Antibody Fv designs against a Desulfovibrio SPOR domain-containing protein

Target, a SPOR domain-containing protein from Desulfovibrio: MINICGTFHVHIGTFACPKEAQKLASTLVQQGFSASNPAPIHRNGHALWTVRVGSYPNIRQARSVSSSLAEQHPDVRIKPAI

Starting Fv, numbered sequentially along each chain: VH: QVQLQESGPGLVAPSQSLSITCTVSGFSLTSYGVNWVRQPPGKGLEWLGMITTDGLTSYNSALKSRLSISKDNSKSQVFLKMNSLHTDDTARYYCARPGAYSREYWGQGTTLTVSS VL: DIVLTQSPASLSASVGETVTITCRASGNIKNNLAWYQQKQGKSPQLLVYYASKLRDGVPSRFSGSGSGTQYSLKINSLQPEDFGSYYCQHFISQPRTFGGGTKLEIK

Co-folded model of the target and the binder:
């Protein structure tokens, strides 16, 4: 058995407006986080944009980041990177 | 006006420890994180680590056991510490303020020579 | 760790020529790539972020492109001030890493 711990992302939120998503991603970069360019997803025929930071090599690092962001962003979630 | 300035010991013997201070002005360490990068003479850039506004750190994987980054927001200072120095640690050390849409700023760097 | 491989390592060109520098990533970095310029004796300067977005004040003769694992910086109509070293850096994951650099020299 190999414990392949994939990398982890910390998802901040999902937005209908791409400009809001881009603004948040920029703020996270300024704060020192590795925020990706917001990614489009499609749900129920609508385009949405996700804001996330990462990736991190283990769940412990992702939890530290999530805890740091939780006050400003109470909906943060840790997700496995694909 | 945004400025970052590195200061350090210049010359250090092998096996000793390094402490470099990045003093910032024109912005608050509660609003921006800081990256550390070094460049050995005649060679490329090597990312060392970073500290977020909330004090979270991450480090270069190869150097992680020897590095520590901390800050004092009230003094507008960020500290880079490195233990167990080798001659390979001879480099110019930079601190930088990150930005995506806002401008990224770098200090002019300070040279560390590790030599007996 | 993501490894970035830049090519060429060095390049000689004349003022007015167009050059292209490439950066290949060991894994998909989803446009989380920056380009830096470093003139001799100076600190690095950010030119491009998110693969293709020019930082304000960067001349339009610079352009970034690419996706996935393959990225390029193109400099049209080289000027004397463009000579120096160029580095790519990814920020898709920790740790961040730089490419090995490209020295652009005047012929």
């Amino acid at each position: 058995m190999i414990n392949i711990c994939g990398t982890f992302h910390v998802h901040i939120g999902t937005f209908a407006c791409p400009k809001e998503a881009q603004k948040l991603a920029s703020t996270l970069v300024q704060q020192g986080f590795s925020a990706s360019n917001p990614a489009p997803i499609h749900r129920n025929g609508h385009a949405l944009w996700t804001v996330r930071v990462g990736s991190y090599p283990n769940i412990r690092q992702a939890r530290s980041v999530s805890s740091s962001l939780a006050e400003q962003h109470p909906d943060v979630r840790i997700k496995p990177a694909i | 006006q945004v400025q970052l300035q590195e200061s350090g010991p210049g010359l250090v013997a092998p096996s000793q420890s390094l402490s470099i201070t990045c003093t910032v002005s024109g912005f608050s360490l509660t609003s921006y994180g800081v990256n550390w990068v070094r460049q050995p003479p005649g060679k490329g850039l090597e990312w060392l680590g970073m500290i977020t506004t909330d004090g979270l750190t991450s480090y270069n994987s190869a150097l992680k056991s020897r590095l520590s980054i901390s800050k004092d927001n009230s003094k507008s200072q960020v500290f880079l510490k490195m233990n167990s120095l080798h001659t390979d640690d001879t480099a110019r050390y930079y601190c930088a303020r990150p930005g995506a849409y806002s401008r990224e700023y770098w200090g002019q760097g300070t040279t560390l020579t590790v030599s007996s | 760790d993501i490894v970035l491989t830049q090519s060429p390592a060095s390049l000689s060109a004349s003022v007015g020529e167009t050059v292209t520098i490439t950066c290949r990533a060991s894994g998909n970095i989803k446009n989380n790539l920056a380009w830096y310029q470093q003139k001799q004796g100076k600190s690095p300067q950010l030119l491009v972020y998110y693969a293709s977005k020019l930082r304000d004040g960067v001349p339009s003769r610079f352009s970034g492109s690419g996706s996935g694992t393959q990225y390029s910086l193109k400099i049209n109509s080289l000027q004397p001030e463009d000579f120096g070293s160029y580095y790519c850096q990814h920020f898709i994951s920790q740790p961040r890493t730089f490419g090995g650099g490209t020295k652009l020299e005047i012929k």

All structures and binding effects here were model predictions and may differ from what experiments would show.

1. The first design had alanine in place of heavy-chain Pro98, serine in place of heavy-chain Ala100 and leucine in place of light-chain Ile92. The originals had touched target Gln30, Val29 and the Ser55 backbone, respectively. The variant was predicted to bind far less tightly than the reference, the best design so far, and was discarded. It had no reliable placement; losing proline may have loosened heavy-chain CDR3.

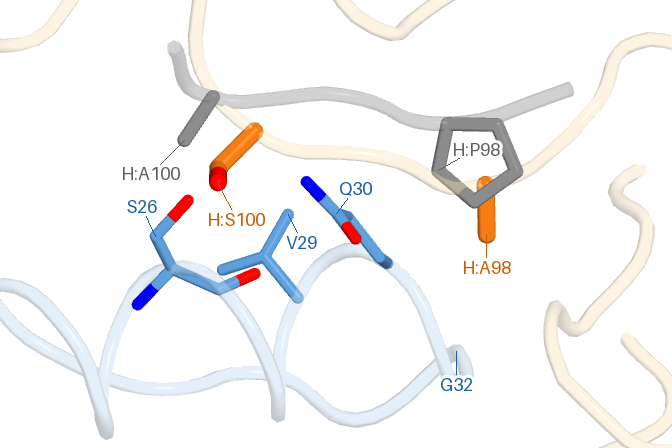
Heavy-chain Ala98 and Ser100 overlaid near target Val29 and Gln30, with old side chains gray, new ones orange and target residues blue. In every panel, a dashed line is a polar contact in that particular model; the text follows the consensus of the predictions, so the two can differ.

2. Glutamate in place of heavy-chain Thr52, which lay against target Gly32 and Phe33, came with tryptophan in place of heavy-chain Ala100, beside target Val29. Serine replaced light-chain Phe91, a marginal contact, and asparagine replaced the backbone-bonded light-chain Ile92. These swaps greatly worsened predicted binding. The complex was poorly defined, possibly because glutamate and tryptophan crowded close-fitting sites.

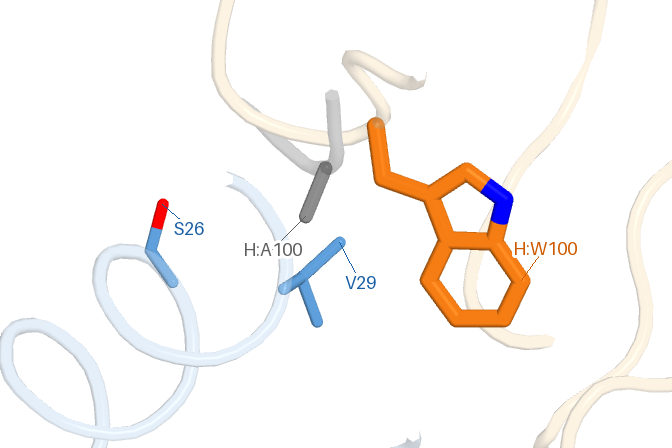
Heavy-chain Trp100 overlaid near target Ser26 and Val29.

3. Four heavy-chain swaps put serine in place of Met50, valine in place of Thr53, lysine in place of Asp54 and glutamine in place of Ser102. The originals had packed against target Gly32 and hydrogen-bonded to target Gln31, Ser68 and Gln30, respectively. The reference was predicted to be outperformed, and this design succeeded it. Val53 kept the backbone bond, Lys54 rested against target Ser68, and Ser50 and Gln102 contributed little contact, while heavy-chain Arg103 took over bonding to target Gln30. These contacts did not clearly explain the gain.

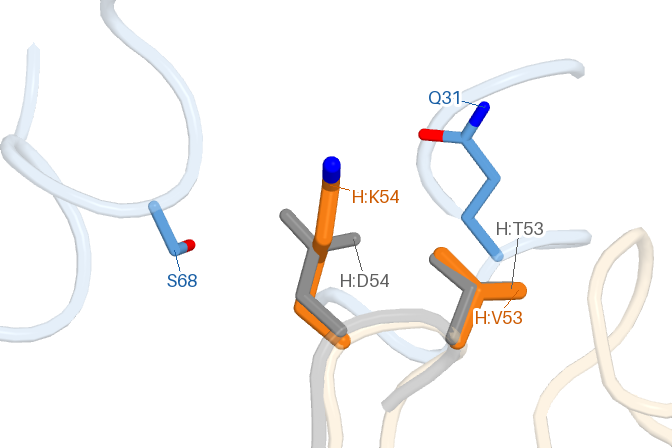
Heavy-chain Val53 and Lys54 with target Gln31 and Ser68.

4. The heavy chain received alanine in place of Gly33, backbone-bonded to target Gln30, and serine in place of Pro98, beside target Val29. Tyrosines replaced light-chain Asn32, which contacted target Ser36 and Asn37, and light-chain Ile92, now a marginal contact. The prediction classed this set as strongly affinity-reducing. Light-chain Tyr92 bonded to target Ser55 and heavy-chain Ser98 to Val29, but light-chain Tyr32 lost the Asn37 bond. Altered heavy-chain loop shapes may have outweighed the new bonds.

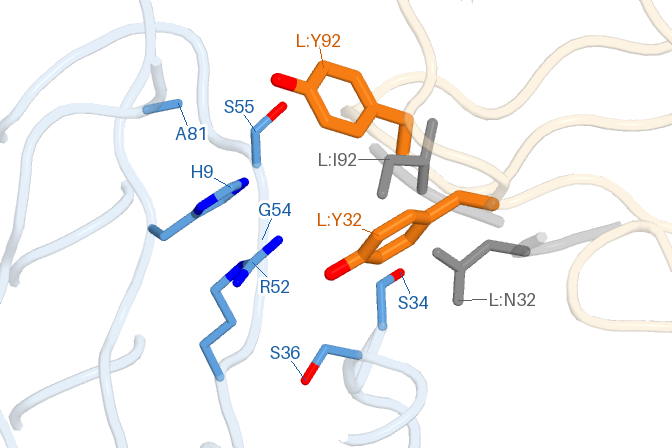
Light-chain Tyr32 and Tyr92 near target Ser36 and Ser55.

5. Alanines stood in place of heavy-chain Ser31 and Gly33, which respectively grazed and backbone-bonded target Gln30. Glutamine replaced light-chain Tyr50, which lay against target Asn37. The variant looked like a far worse binder than the reference in the model. Ala33 added packing on target Gln31 and Gln50 bonded to Asn37, so the new contacts did not explain the decline.

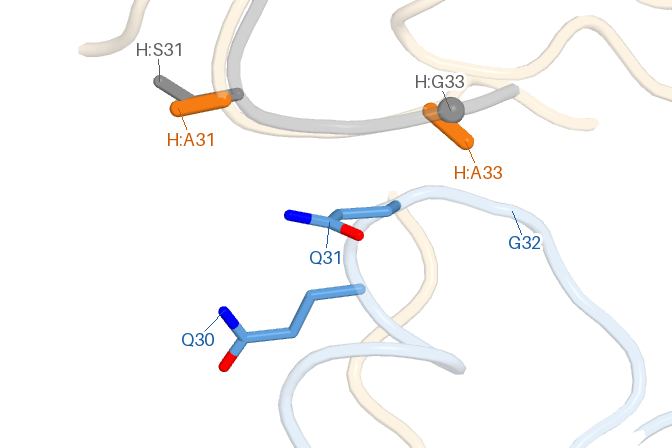
Heavy-chain Ala31 and Ala33 near target Gln30 and Gln31.

6. The heavy chain carried histidine in place of Thr52, threonine in place of Lys54 and asparagine in place of Pro98, which had touched target Phe33, Ser68 and Val29, respectively. Leucine replaced light-chain Tyr50, beside target Asn37. With these swaps, binding was expected to be much poorer. No dependable arrangement emerged, perhaps partly because histidine was too bulky against the target's Gly32–Phe33 loop.

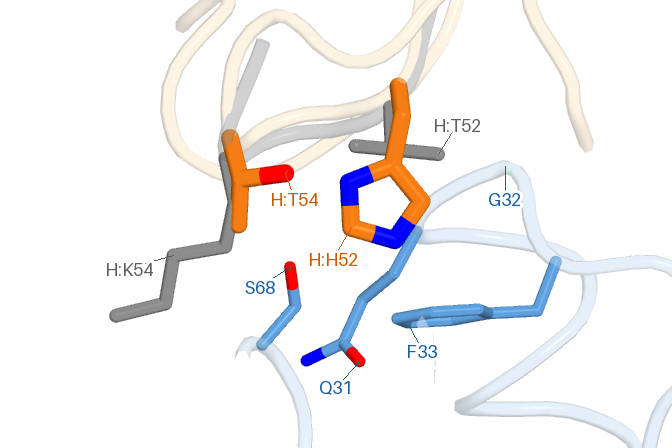
Heavy-chain His52 and Thr54 near target Gly32, Phe33 and Ser68.

7. Tyrosine in place of heavy-chain Leu56 changed the residue packed against target Ser64, Val65 and Ser68. Glutamate and serine replaced heavy-chain Pro98 and Ala100, beside target Val29 and Ser26, and leucine replaced the barely engaged light-chain Ser93. The variant was predicted to bind far more weakly than the reference. Its position was uncertain; burying a charge beside Val29 may have been costly.

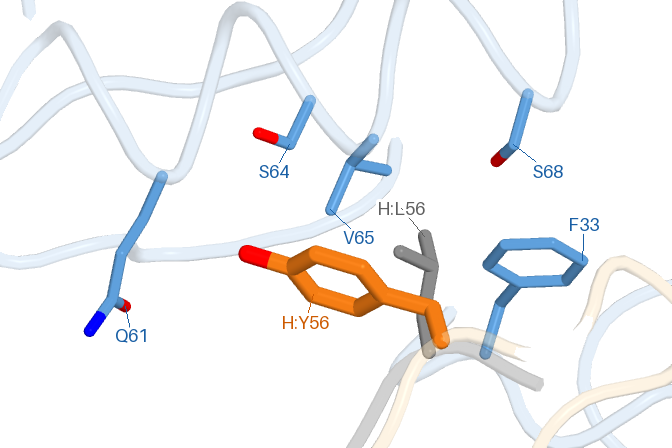
Heavy-chain Tyr56 near target Ser64, Val65 and Ser68.

8. Isoleucine in place of heavy-chain Gly33 and leucine in place of heavy-chain Thr52 enlarged residues touching target Gln30, Gly32 and Phe33. Arginine replaced light-chain Lys30, which had no stable contact. Modelled binding worsened sharply, and the Fv could not be placed reliably. The larger heavy-chain side chains plausibly obstructed close approach to the target backbone.

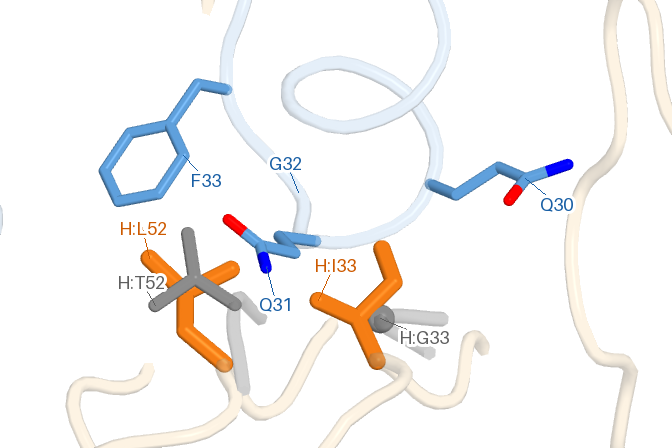
Heavy-chain Ile33 and Leu52 near target Gln30 through Phe33.

9. The heavy chain took asparagine in place of Tyr32, which packed on target Gln30, lysine in place of Thr52, beside target Gly32 and Phe33, and serine in place of the lightly touching Gly99. The reference was predicted to remain by far the better binder. The complex was again ill-defined, consistent with a long, charged residue fitting poorly at heavy-chain position 52.

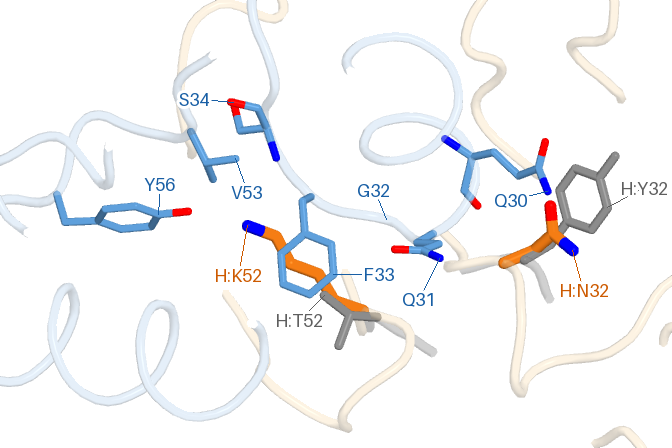
Heavy-chain Lys52 and Asn32 overlaid near target Gln30 through Phe33.

10. The light chain had arginine in place of Asn32 and phenylalanine in place of Tyr50, both originally touching target Asn37. Valine and asparagine replaced its Ile92 and Ser93, which skimmed target Ser55. The computed effect was strongly affinity-reducing, with no trustworthy placement. The swaps at 32 and 50 may have disrupted polar pairing with the target's Ala35–Asn37 loop.

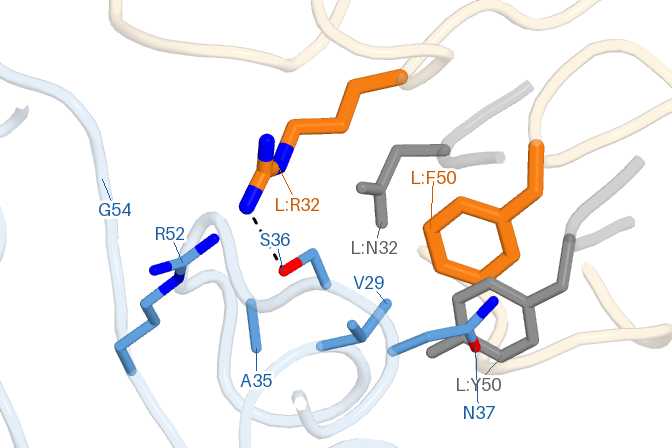
Light-chain Arg32 and Phe50 near target Ala35, Ser36 and Asn37.

11. Threonine in place of heavy-chain Val53 restored the starting residue against target Gln31. Methionine replaced light-chain Arg55, which lacked a stable contact, and valine replaced the marginal light-chain Ile92. In the model this looked like neither a better nor a worse binder, and the reference stayed. Thr53 kept the Gln31 contacts and Val92 bonded to target Ser55 through its backbone, suggesting that both sites tolerated similar branched residues.

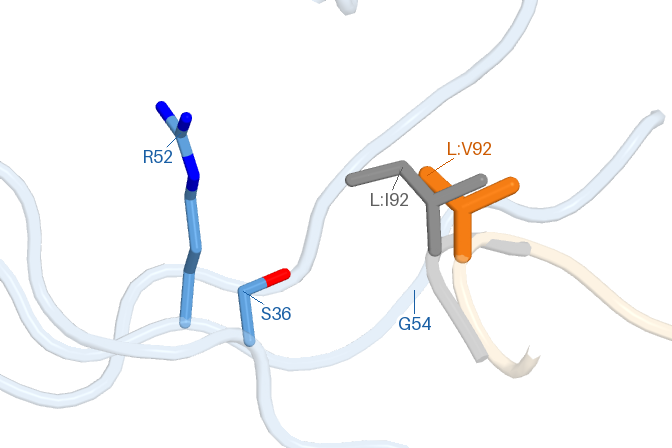
Light-chain Val92 near target Ser36, Arg52 and Gly54.

12. Alanine in place of heavy-chain Gly33 and glycine in place of heavy-chain Pro98 altered contacts with target Gln30 and Val29. Tyrosine replaced light-chain Phe91, which grazed target Ser34, and phenylalanine replaced light-chain Gln94, which contacted Ser34 and Ser55. Binding was predicted to be much poorer, and the orientation was unresolved. Both heavy-chain swaps could have changed backbone shape beside the target helix.

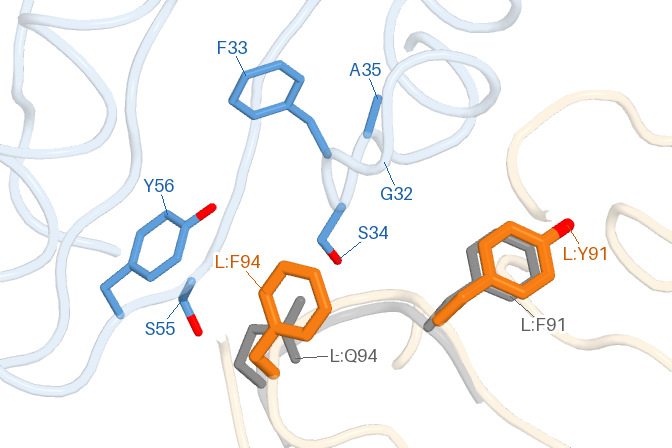
Light-chain Phe94 and Tyr91 overlaid near target Ser34 and Ser55.

13. Asparagine in place of heavy-chain Thr52, beside target Gly32 and Phe33, accompanied tyrosine in place of heavy-chain Gly99, which grazed target Val29 and Gln30. Aspartate replaced light-chain Tyr50, beside target Asn37. The variant was predicted to bind less tightly than the reference. Asn52 preserved the packing, perhaps because it was compact, but Asp50 scarcely reached Asn37 and heavy-chain Arg103 lost its Gln30 bond.

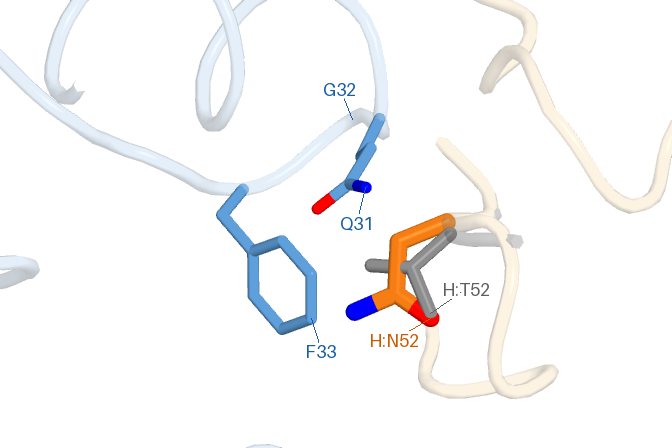
Heavy-chain Asn52 with target Gln31, Gly32 and Phe33.

14. Serines stood in place of heavy-chain Ala100, beside target Ser26, and heavy-chain Gln102, which had no stable contact. Asparagine replaced light-chain Ser93, which skimmed target Ser55. These swaps improved predicted binding, and the design became the reference. Ser100 packed on target Val29, Ser102 bonded to Gln30, and Asn93 bonded to the Ser55 backbone and packed on Tyr56. Heavy-chain Lys54 also formed a salt bridge with target Glu71. Short polar side chains apparently suited these surfaces, although no swap was tested alone, and Ser100 and Asn93 had each appeared in poorer designs.

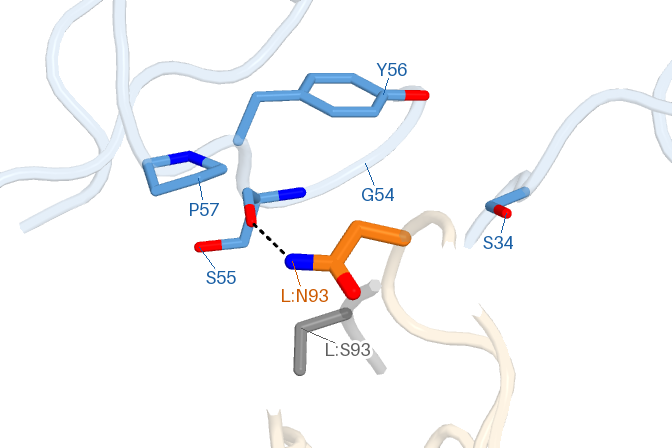
Light-chain Asn93 near target Ser55 and Tyr56.

15. The heavy chain had alanine in place of Pro98, which packed on target Val29 and Gln30, and lysine in place of Tyr101, which packed on target Gln22 and Ser26 and bonded to Asn37. Glutamate replaced the non-contacting light-chain Arg55. The reference was expected to remain the better binder. Ala98 lost Val29 and Lys101 only brushed Ser26, suggesting that both rings had supplied useful packing.

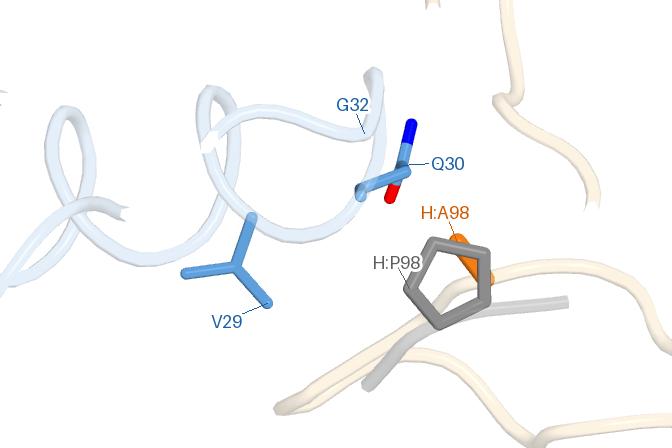
Heavy-chain Ala98 near target Val29 and Gln30.

16. The light chain received tyrosine in place of Ile92, aspartate in place of Asn93 and phenylalanine in place of Gln94. The originals had hydrogen-bonded to target Ser55, Ser34 and Gln61. The prediction was affinity-reducing. Tyr92 engaged target Ser34 and Arg52, Asp93 made little contact, and Phe94 packed on Phe33 and Ser34. This evidently did not compensate for the lost bonds.

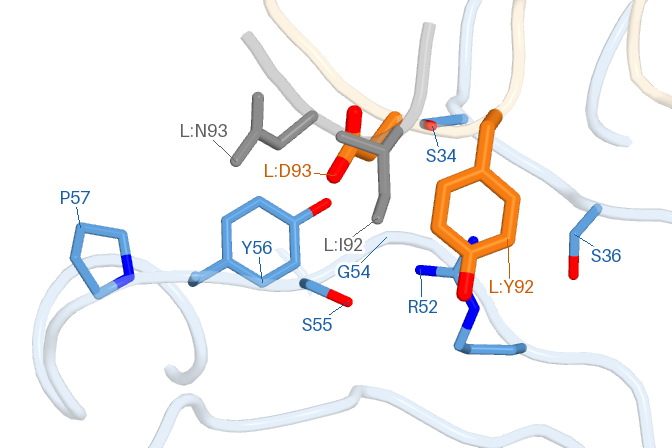
Light-chain Tyr92 and Asp93 near target Ser34, Arg52 and Ser55.

17. The heavy chain took leucine in place of Tyr32, phenylalanine in place of Leu56 and threonine in place of Ser100. The originals had packed on target Gln30, on Ser64 and Val65, and on Val29, respectively. The modelled variant looked like a far worse binder. Those contacts persisted and others appeared, but heavy-chain Lys54 lost target Glu71 and heavy-chain Tyr101 lost Gln22 and Asn37. Added bulk may have shifted the fit.

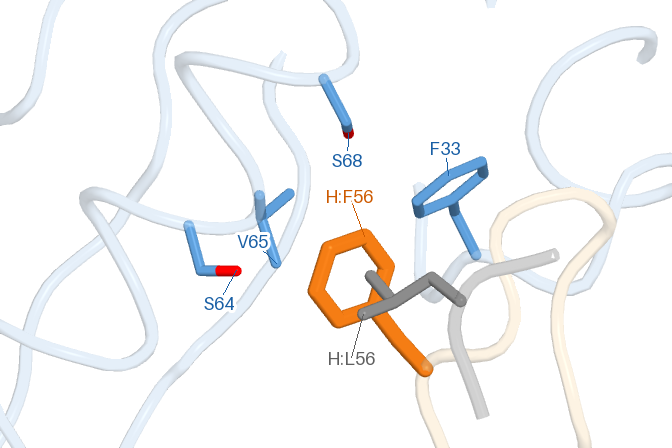
Heavy-chain Phe56 near target Ser64, Val65 and Ser68.

18. Lysine in place of heavy-chain Ser100 and arginine in place of heavy-chain Tyr101 changed residues touching target Val29, Gln22, Ser26 and Asn37. Lysine also replaced light-chain Ile92, backbone-bonded to target Ser55. Binding was expected to be much poorer. Lys100 kept Val29, Arg101 kept only Ser26, and Lys92 lost its bond. Positive charge may have been unsuitable near target Lys19, Lys23 and Arg52.

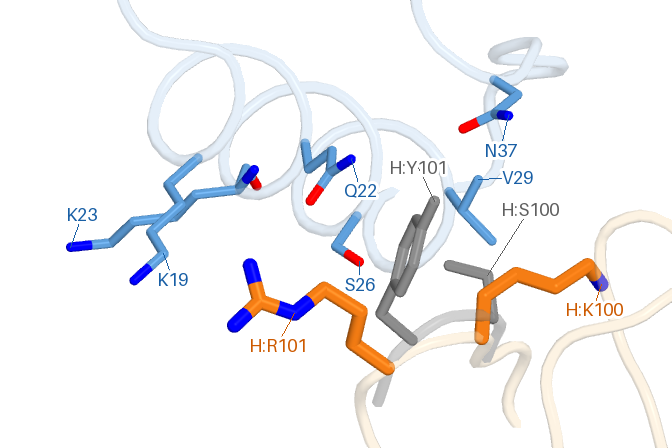
Heavy-chain Lys100 and Arg101 near target Lys19, Gln22, Lys23, Ser26 and Val29.

Design 14 was the best overall, with a confidently modelled interface and far better predicted binding than the start. It carried heavy-chain Ser50, Val53, Lys54 and Ser100 and light-chain Asn93, with heavy-chain Ser102 restored.

Final Fv: VH: QVQLQESGPGLVAPSQSLSITCTVSGFSLTSYGVNWVRQPPGKGLEWLGSITVKGLTSYNSALKSRLSISKDNSKSQVFLKMNSLHTDDTARYYCARPGSYSREYWGQGTTLTVSS VL: DIVLTQSPASLSASVGETVTITCRASGNIKNNLAWYQQKQGKSPQLLVYYASKLRDGVPSRFSGSGSGTQYSLKINSLQPEDFGSYYCQHFINQPRTFGGGTKLEIK

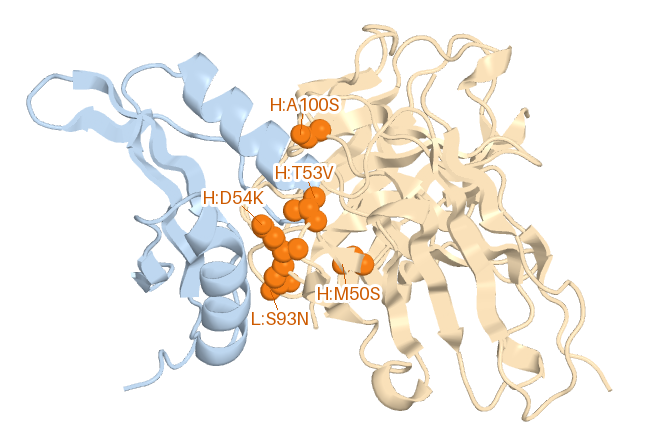
The final complex, with the target pale blue, the binder pale orange and side chains differing from the start as orange spheres.

The predictions favored a close heavy-chain fit around target Val29 through Phe33: glycine at 33, proline at 98, compact threonine at 52, valine or threonine at 53, and serines at 100 and 102. Heavy-chain Tyr32 and Tyr101 supplied aromatic packing, while Leu56 and Lys54 met the target's Ser64–Glu71 helix with a modest hydrophobe and a complementary charge. On the light chain, the predictions favored hydrogen bonding to target Ser34 through Asn37 and Ser55, through the side chains of Asn32, Tyr50, Asn93 and Gln94 and the backbones of Phe91 and Ile92. They disfavored designs that enlarged heavy-chain 33, 52 or 56, removed heavy-chain Pro98 or light-chain Tyr50, put positive charge at heavy-chain 101, or made light-chain 94 aromatic. Because swaps always came in groups, each positional preference remained an inference.